Scientist: The target is an archaeal ferrous iron transporter FeoA-like domain-containing protein: MMPLTIVTEGGECKVRSVRKTKTAPRLREMGFVDTAPLKVLSCNSAGVIVDLNGVRLALCRELASQIMVSC

The starting nanobody is: QVQLQESGGGLVQAGGSLRLSCTYSGQISSIERIGWFRQAPGKERETVATIFWELGILQYADAVKGRFTISRDNAKDTVYLEMNSLKPEDTAVYYCASNSSYNLRNTNWNWGQGTQVTVSS

In silico complex, binder last:
């Protein structure tokens, strides 16, 4: 289980958890929940782009580091 | 409810730039997502760009990635769409829309009236 920020570009993962922070409820509401499939489309110093349920989302690295995945 | 007013549409040459504005008012605490959609004649309305309000997560359609930038100015209660490198296929009515849910499967958008963008070759 690893933070989203260290996943290799192109990685096909499943969400495992979201860090227990103020932002966690909203992250879960938009679909970052256990077993949710996601694909990492881009990962660099500016942020992470993922495909979550067919929607491309751009997250800053701080937020992306709060999402724990298994690939 | 949230009231949305678009402005900034018009006629522009291919390769040109345009900035759309969406001023929001009313129950603004209910905004969870806000952004821009467009509809060309004879086509379905499609997502252009959205902001997930609290977290600042951005969504862009593939067709506009790298050319359009969505942003917000809380002091002016306004969301912007900066459109650069415009192409004739960007010609459409552009709608501002808000949604009270972070859930990606919620499609109950609250729509503005639209502003015409026309890109000539």
């Amino acid at each position: 289980m690893m933070p989203l920020t260290i996943v290799t570009e192109g990685g096909e993962c499943k969400v495992r958890s979201v860090r227990k922070t103020k932002t966690a409820p909203r992250l879960r509401e938009m679909g970052f929940v256990d077993t949710a499939p996601l694909k990492v489309l881009s990962c660099n110093s500016a942020g992470v782009i993922v495909d979550l349920n067919g929607v491309r989302l751009a997250l800053c690295r701080e937020l992306a580091s709060q999402i724990m995945v298994s690939c | 409810q949230v009231q949305l007013q678009e402005s900034g549409g018009g006629l522009v040459q291919a390769g040109g730039s345009l900035r759309l504005s969406c001023t929001y008012s009313g129950q603004i605490s209910s905004i969870e997502r806000i952004g821009w959609f467009r509809q060309a004649p004879g086509k379905e309305r499609e997502t252009v760009a959205t902001i997930f309000w609290e977290l600042g997560i951005l969504q862009y359609a593939d067709a506009v990635k790298g050319r359009f930038t969505i942003s917000r100015d809380n002091a002016k209660d306004t969301v912007y769409l900066e459109m650069n490198s415009l192409k004739p296929e960007d010609t459409a009515v552009y709608y501002c829309a808000s949604n009270s849910s972070y859930n990606l499967r919620n499609t109950n958008w609250n729509w503005g009236q639209g502003t015409q963008v026309t890109v000539s070759s």

Where do they meet?

Colleague: The target offers helical residues Thr23, Arg26, Leu27, Glu29, Met30 and Leu63, strand residues Leu52 and Val55 through Leu59, and Phe32 and Asn53 in loops. The nanobody meets this site mainly through CDR2, with contacts from CDR1, CDR3 and the framework. Numbering runs sequentially along each chain, with no antibody scheme. All structures and changes in binding are computed, not measured.

Scientist: The first round is F52Y+L58F, both in CDR2. The binder's Phe52 rests on target Met30 and Leu57, and its Leu58 makes a backbone-to-backbone hydrogen bond with target Ala58. What happens?

Colleague: The variant scores below the start, which remains the working design. Tyr52 and Phe58 keep the same contacts, so these don't explain the drop, and neither edit can be singled out.

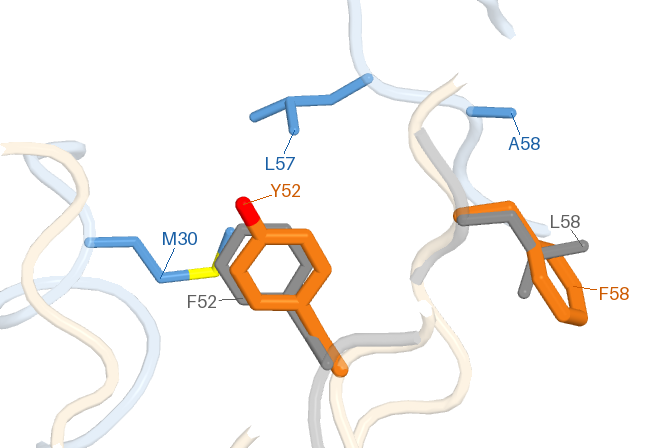
F52Y+L58F by target Met30, Leu57 and Ala58, with old side chains gray, new ones orange and target residues blue. Dashes in these pictures mark polar contacts in a single prediction; the description keeps to bonds found in a majority of the models.

Scientist: What about I57L? The binder's Ile57, in CDR2, nestles among target Met30, Leu57, Leu59 and Leu63.

Colleague: That is a far poorer predicted binder, with no reliable placement on the target. Leucine is just as hydrophobic but branches one carbon farther out, so this patch probably selects for shape too.

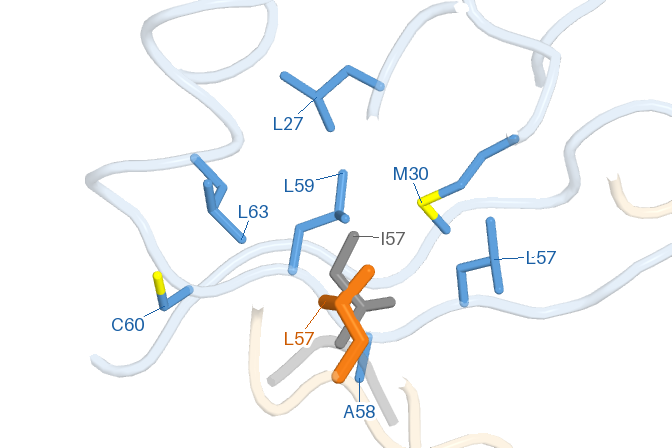
I57L among target Met30, Leu57, Leu59 and Leu63.

Scientist: And F52D, replacing the ring that lies on target Met30 and Leu57?

Colleague: It is expected to be a much weaker binder, and its position becomes uncertain. Aspartate likely gives up the ring's packing while putting a charge against nonpolar side chains.

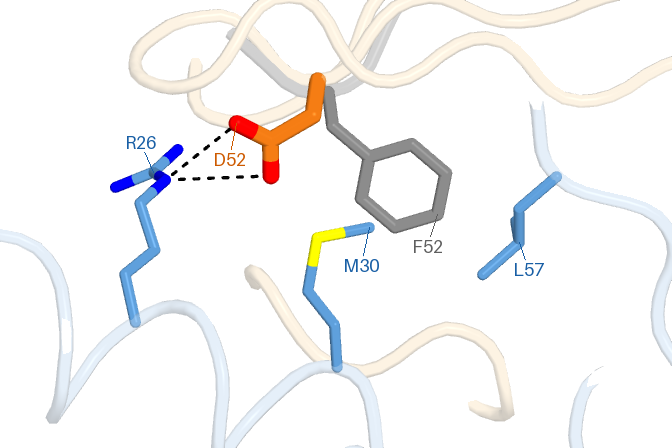
F52D near target Arg26, Met30 and Leu57.

Scientist: Next is L55Q in CDR2, where leucine touches target Thr23, Arg26, Leu27 and Leu63.

Colleague: It scores far below the working design, and no dependable complex emerges. A polar amide is probably a poor match for the target's leucines and the hydrocarbon stem of its arginine.

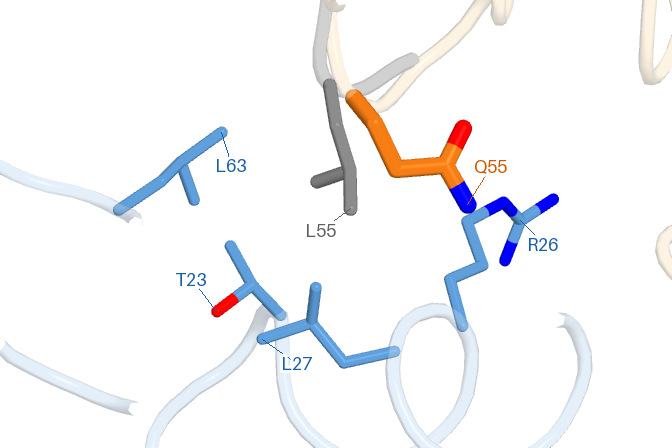
L55Q, laid onto the earlier design's pose, with target Thr23, Arg26, Leu27 and Leu63.

Scientist: In CDR3, Tyr102 lies against target Arg26, Glu29 and Met30, and its backbone hydrogen-bonds to Glu29. How does Y102T fare?

Colleague: It is a better predicted binder and becomes the working design. Thr102 still leans on Arg26 and hydrogen-bonds to Glu29, though it no longer packs against Glu29 or Met30. A compact polar residue may fit beside this charged helix face more easily than a large ring.

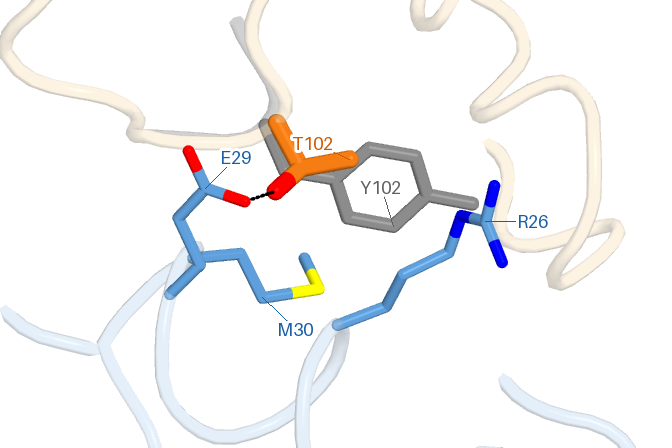
Y102T beside target Arg26, Glu29 and Met30.

Scientist: Then E54A+N103G. The binder's Glu54, in CDR2, contacts target Arg26, and Asn103, in CDR3, contacts target Glu29.

Colleague: The pair is expected to be a far weaker binder, with no trustworthy docking. Alanine removes a negative charge near the arginine and glycine may loosen CDR3, but either or both could be responsible.

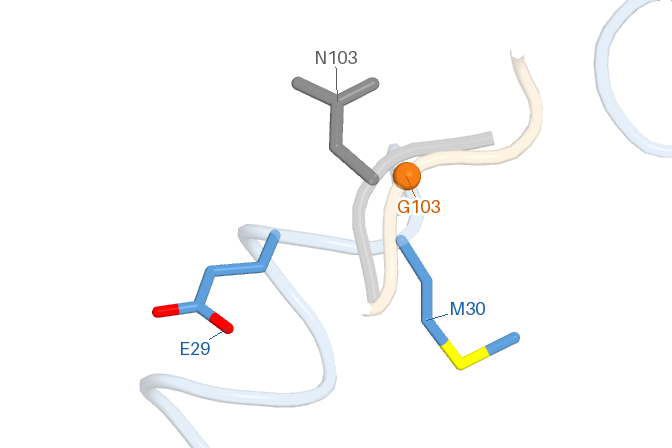
N103G near target Glu29 and Met30.

Scientist: What of L58W+Q59Y? The binder's Leu58 has its backbone bond to target Ala58, and Gln59, also in CDR2, lies along target Val55 and Leu57.

Colleague: This scores far below the working design and leaves the arrangement unresolved. Adjacent bulky rings might disturb the pairing with the target strand, though their effects can't be separated.

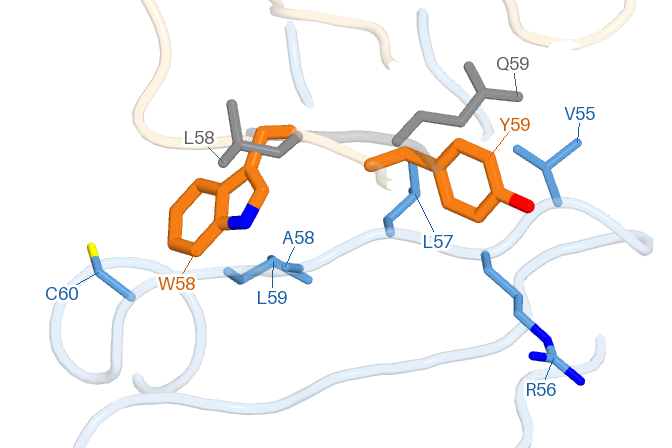
L58W+Q59Y along the target stretch from Val55 to Cys60.

Scientist: Suppose it's L58K+S101K, changing that backbone partner of target Ala58 and a CDR3 serine that only grazes target Glu29.

Colleague: The result is a much poorer predicted binder that finds no convincing position. A lysine near Glu29 might look attractive, but there is no evidence of a salt bridge, and the loss can't be assigned to one edit.

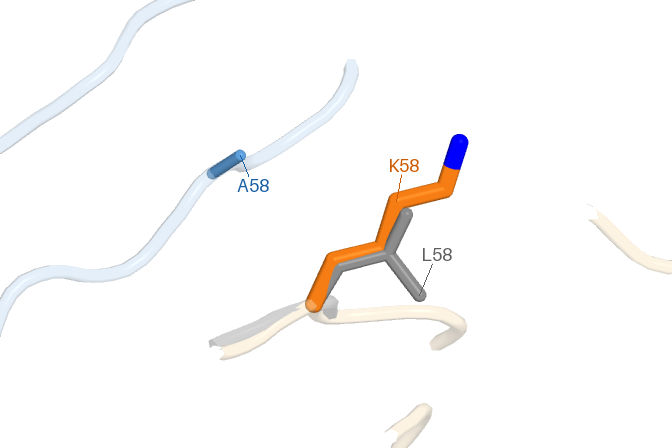
L58K opposite target Ala58.

Scientist: And L58A alone? That leucine's contact with target Ala58 is through the backbone.

Colleague: It also scores far lower, and the placement is unreliable. Alanine has the same backbone groups, so the hydrogen bond doesn't explain this. Leucine may help hold the binder's strand in shape for pairing, something phenylalanine may partly manage, since the bond survives in the first round.

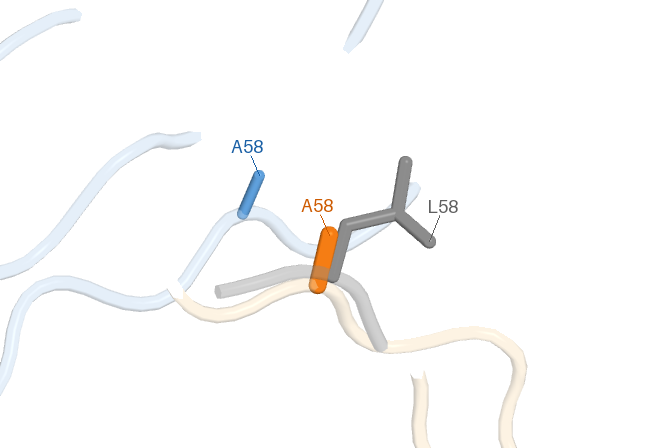
L58A opposite target Ala58.

Scientist: In CDR1, Glu32 forms a salt bridge with target Arg26. What does E32G do?

Colleague: It is expected to be a stronger binder and is carried forward alongside Y102T. Gly32 only brushes Arg26, and the binder's Glu54 loses its contact there. However, the backbones of binder Ile31 and Ser100 now hydrogen-bond to that arginine, and Thr102 reaches target Met30. Removing the side chain seems to give Arg26 access to backbone partners that outweigh the salt bridge.

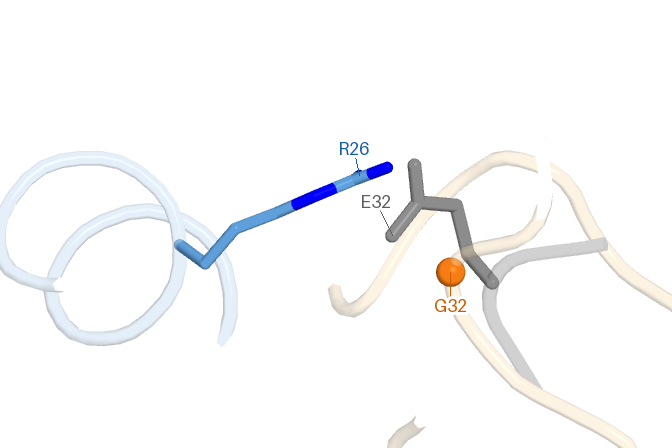
E32G beside target Arg26.

Scientist: Now G32P+L58S, at the glycine skimming target Arg26 and the leucine paired with target Ala58.

Colleague: That is a far poorer predicted binder, with no settled binding mode. Proline could distort CDR1, but shortening Leu58 is already costly alone, so this says little about proline.

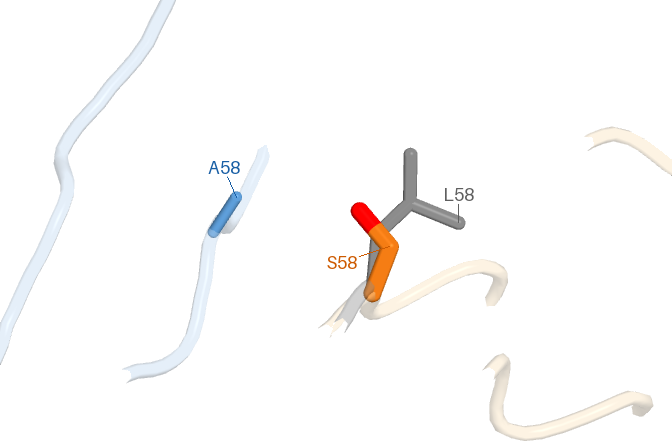
L58S opposite target Ala58.

Scientist: How about L104F in CDR3, where leucine touches target Val55?

Colleague: It scores below the working design. Yet Phe104 reaches target Met30 and Leu57 as well as Val55, and binder Thr102 gains a hydrogen bond to the backbone of Met30. The contacts don't account for the decline; perhaps the ring fits only with some strain.

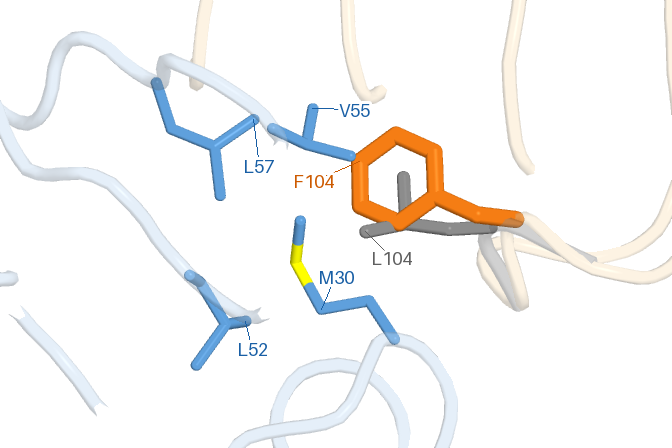
L104F among target Met30, Leu52, Val55 and Leu57.

Scientist: Take W53L+R105F. Neither Trp53 in CDR2 nor Arg105 in CDR3 touches the target consistently.

Colleague: Together they give a better predicted binder, and both join the working design. Phe105 settles against target Asn53, while binder Leu53 still has no lasting contact. The backbone of binder Ser30 hydrogen-bonds to target Arg26, and Leu104 spreads onto target Met30 and Leu57. Meanwhile, binder Phe52 loses target Leu57, and Asn103 eases off target Glu29. The loops appear to reseat favorably, but neither edit can take the credit alone.

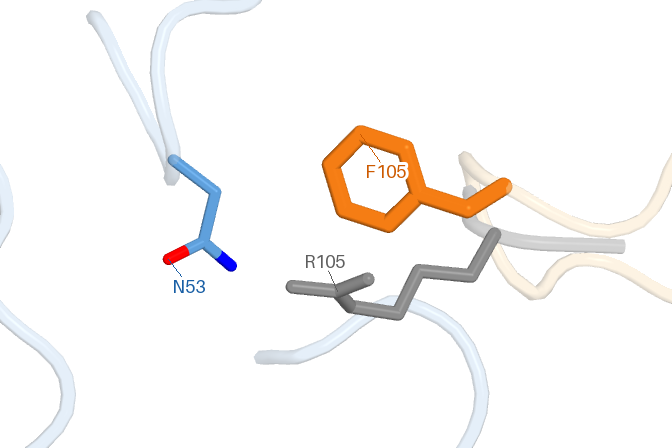
R105F next to target Asn53.

Scientist: What about N103K? That CDR3 asparagine now has only glancing contact with target Glu29 and Met30.

Colleague: The variant is expected to be a much weaker binder. Lys103 merely skims Glu29, without a salt bridge. Binder Phe105 picks up target Val55, but Ser30 and Ser100 lose their backbone bonds to target Arg26, and Ser101 loses its hydrogen bond to Glu29. The lysine probably shifts CDR3 enough to break this polar network.

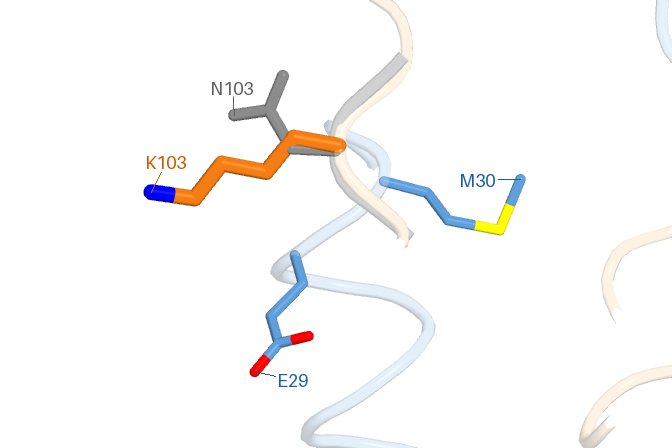
N103K near target Glu29 and Met30.

Scientist: And G32Q, at the CDR1 glycine that just brushes target Arg26?

Colleague: It scores far below the working design. Gln32 does hydrogen-bond to Arg26, binder Glu54 returns to that arginine, and Leu55 adds target Met30 and Leu63. But the same bonds from binder Ser30, Ser100 and Ser101 disappear. As with glutamate, a long side chain here seems to engage Arg26 at the expense of its backbone partners.

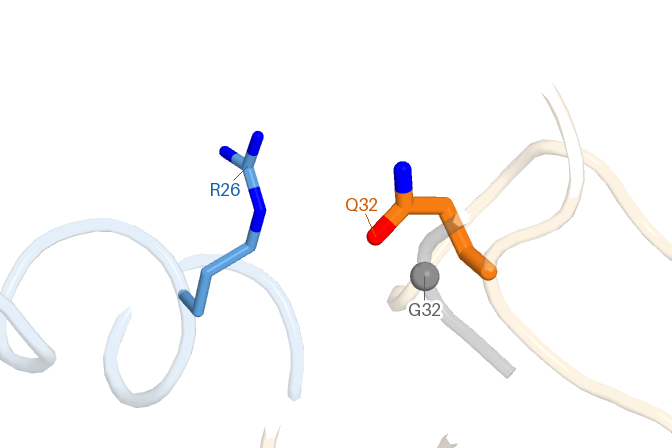
G32Q beside target Arg26.

Scientist: Then L55I. In the working design, that CDR2 leucine lies against target Thr23, Arg26 and Leu27.

Colleague: It is a poorer predicted binder. Ile55 keeps Arg26 and Leu27 but trades Thr23 for target Leu63. Taken with the glutamine result, this suggests that the spot needs a nonpolar side chain and prefers leucine's shape.

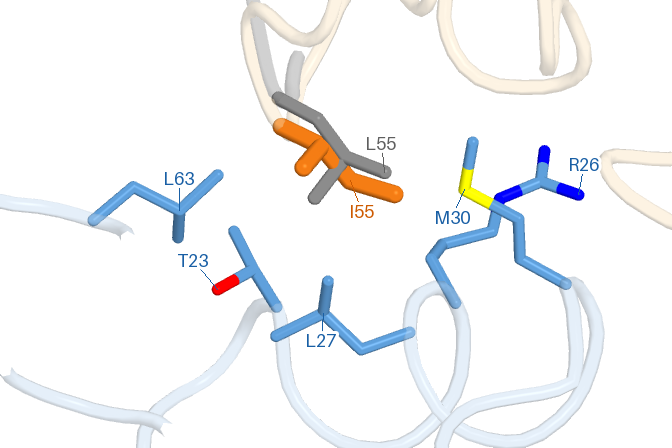
L55I among target Thr23, Arg26, Leu27, Met30 and Leu63.

Scientist: What about S100P+L104W, both in CDR3? Ser100 bonds to target Arg26 through its backbone, and Leu104 covers target Met30, Val55 and Leu57.

Colleague: This scores far lower, and the complex can't be placed with confidence. Proline may bend the loop away from Arg26, and tryptophan may crowd a spot where even phenylalanine is unfavorable. Their shares are unknown.

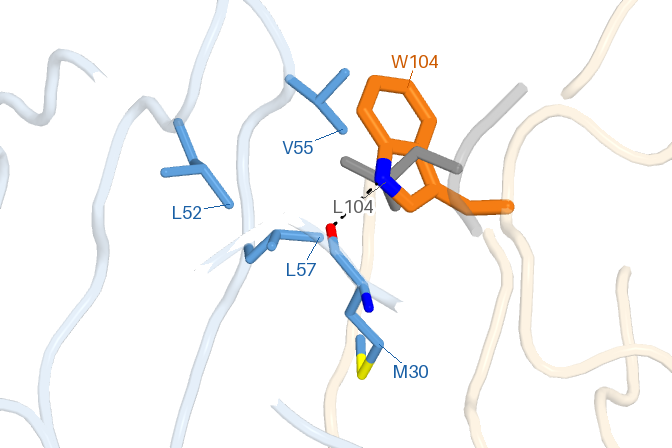
L104W among target Met30, Leu52, Val55 and Leu57.

Scientist: So which design comes out best?

Colleague: The one carrying E32G+W53L+Y102T+R105F. It is expected to be a far stronger binder than the start, and its interface is modelled with confidence.

Its sequence is: QVQLQESGGGLVQAGGSLRLSCTYSGQISSIGRIGWFRQAPGKERETVATIFLELGILQYADAVKGRFTISRDNAKDTVYLEMNSLKPEDTAVYYCASNSSTNLFNTNWNWGQGTQVTVSS

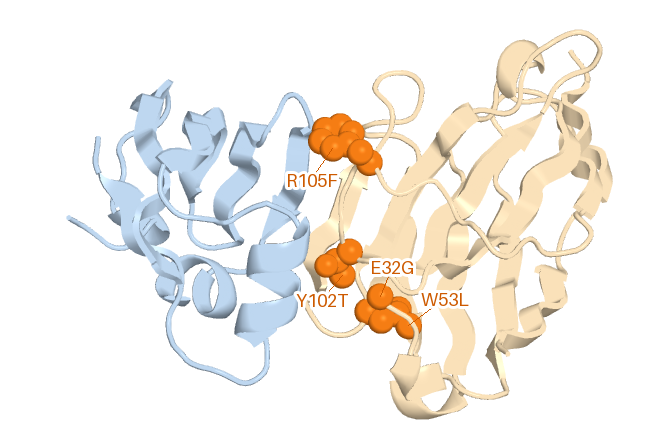
The final complex, with the target pale blue, the binder pale orange and side chains that differ from the start as orange spheres.

Scientist: What does this target want from a binder?

Colleague: The predictions favor a closely fitted hydrophobic CDR2: Phe52 on target Met30, Leu55 against the helix at Thr23, Arg26 and Leu27, and Ile57 on the patch of Met30, Leu57, Leu59 and Leu63. Binder position 58 favors leucine, even though it meets target Ala58 through the backbone. In CDR3, Leu104 suits target Met30, Val55 and Leu57, and Phe105, favored together with Leu53, reaches target Asn53. Framework Asp62 keeps a salt bridge to target Arg56, although binder Lys65 puts a like charge nearby.

Around target Arg26 and Glu29, the predictions favor small residues and hydrogen bonds. Glycine at binder position 32 appears to leave room for the Ser30 and Ser100 backbones to meet Arg26, while Ser101 bonds to Glu29 and Thr102 to both. On the binder, they argue against long side chains at 32, lysine at 103, aspartate at 52, glutamine at 55, alanine at 58, larger rings at 104, and even swapping leucine and isoleucine at 55 or 57.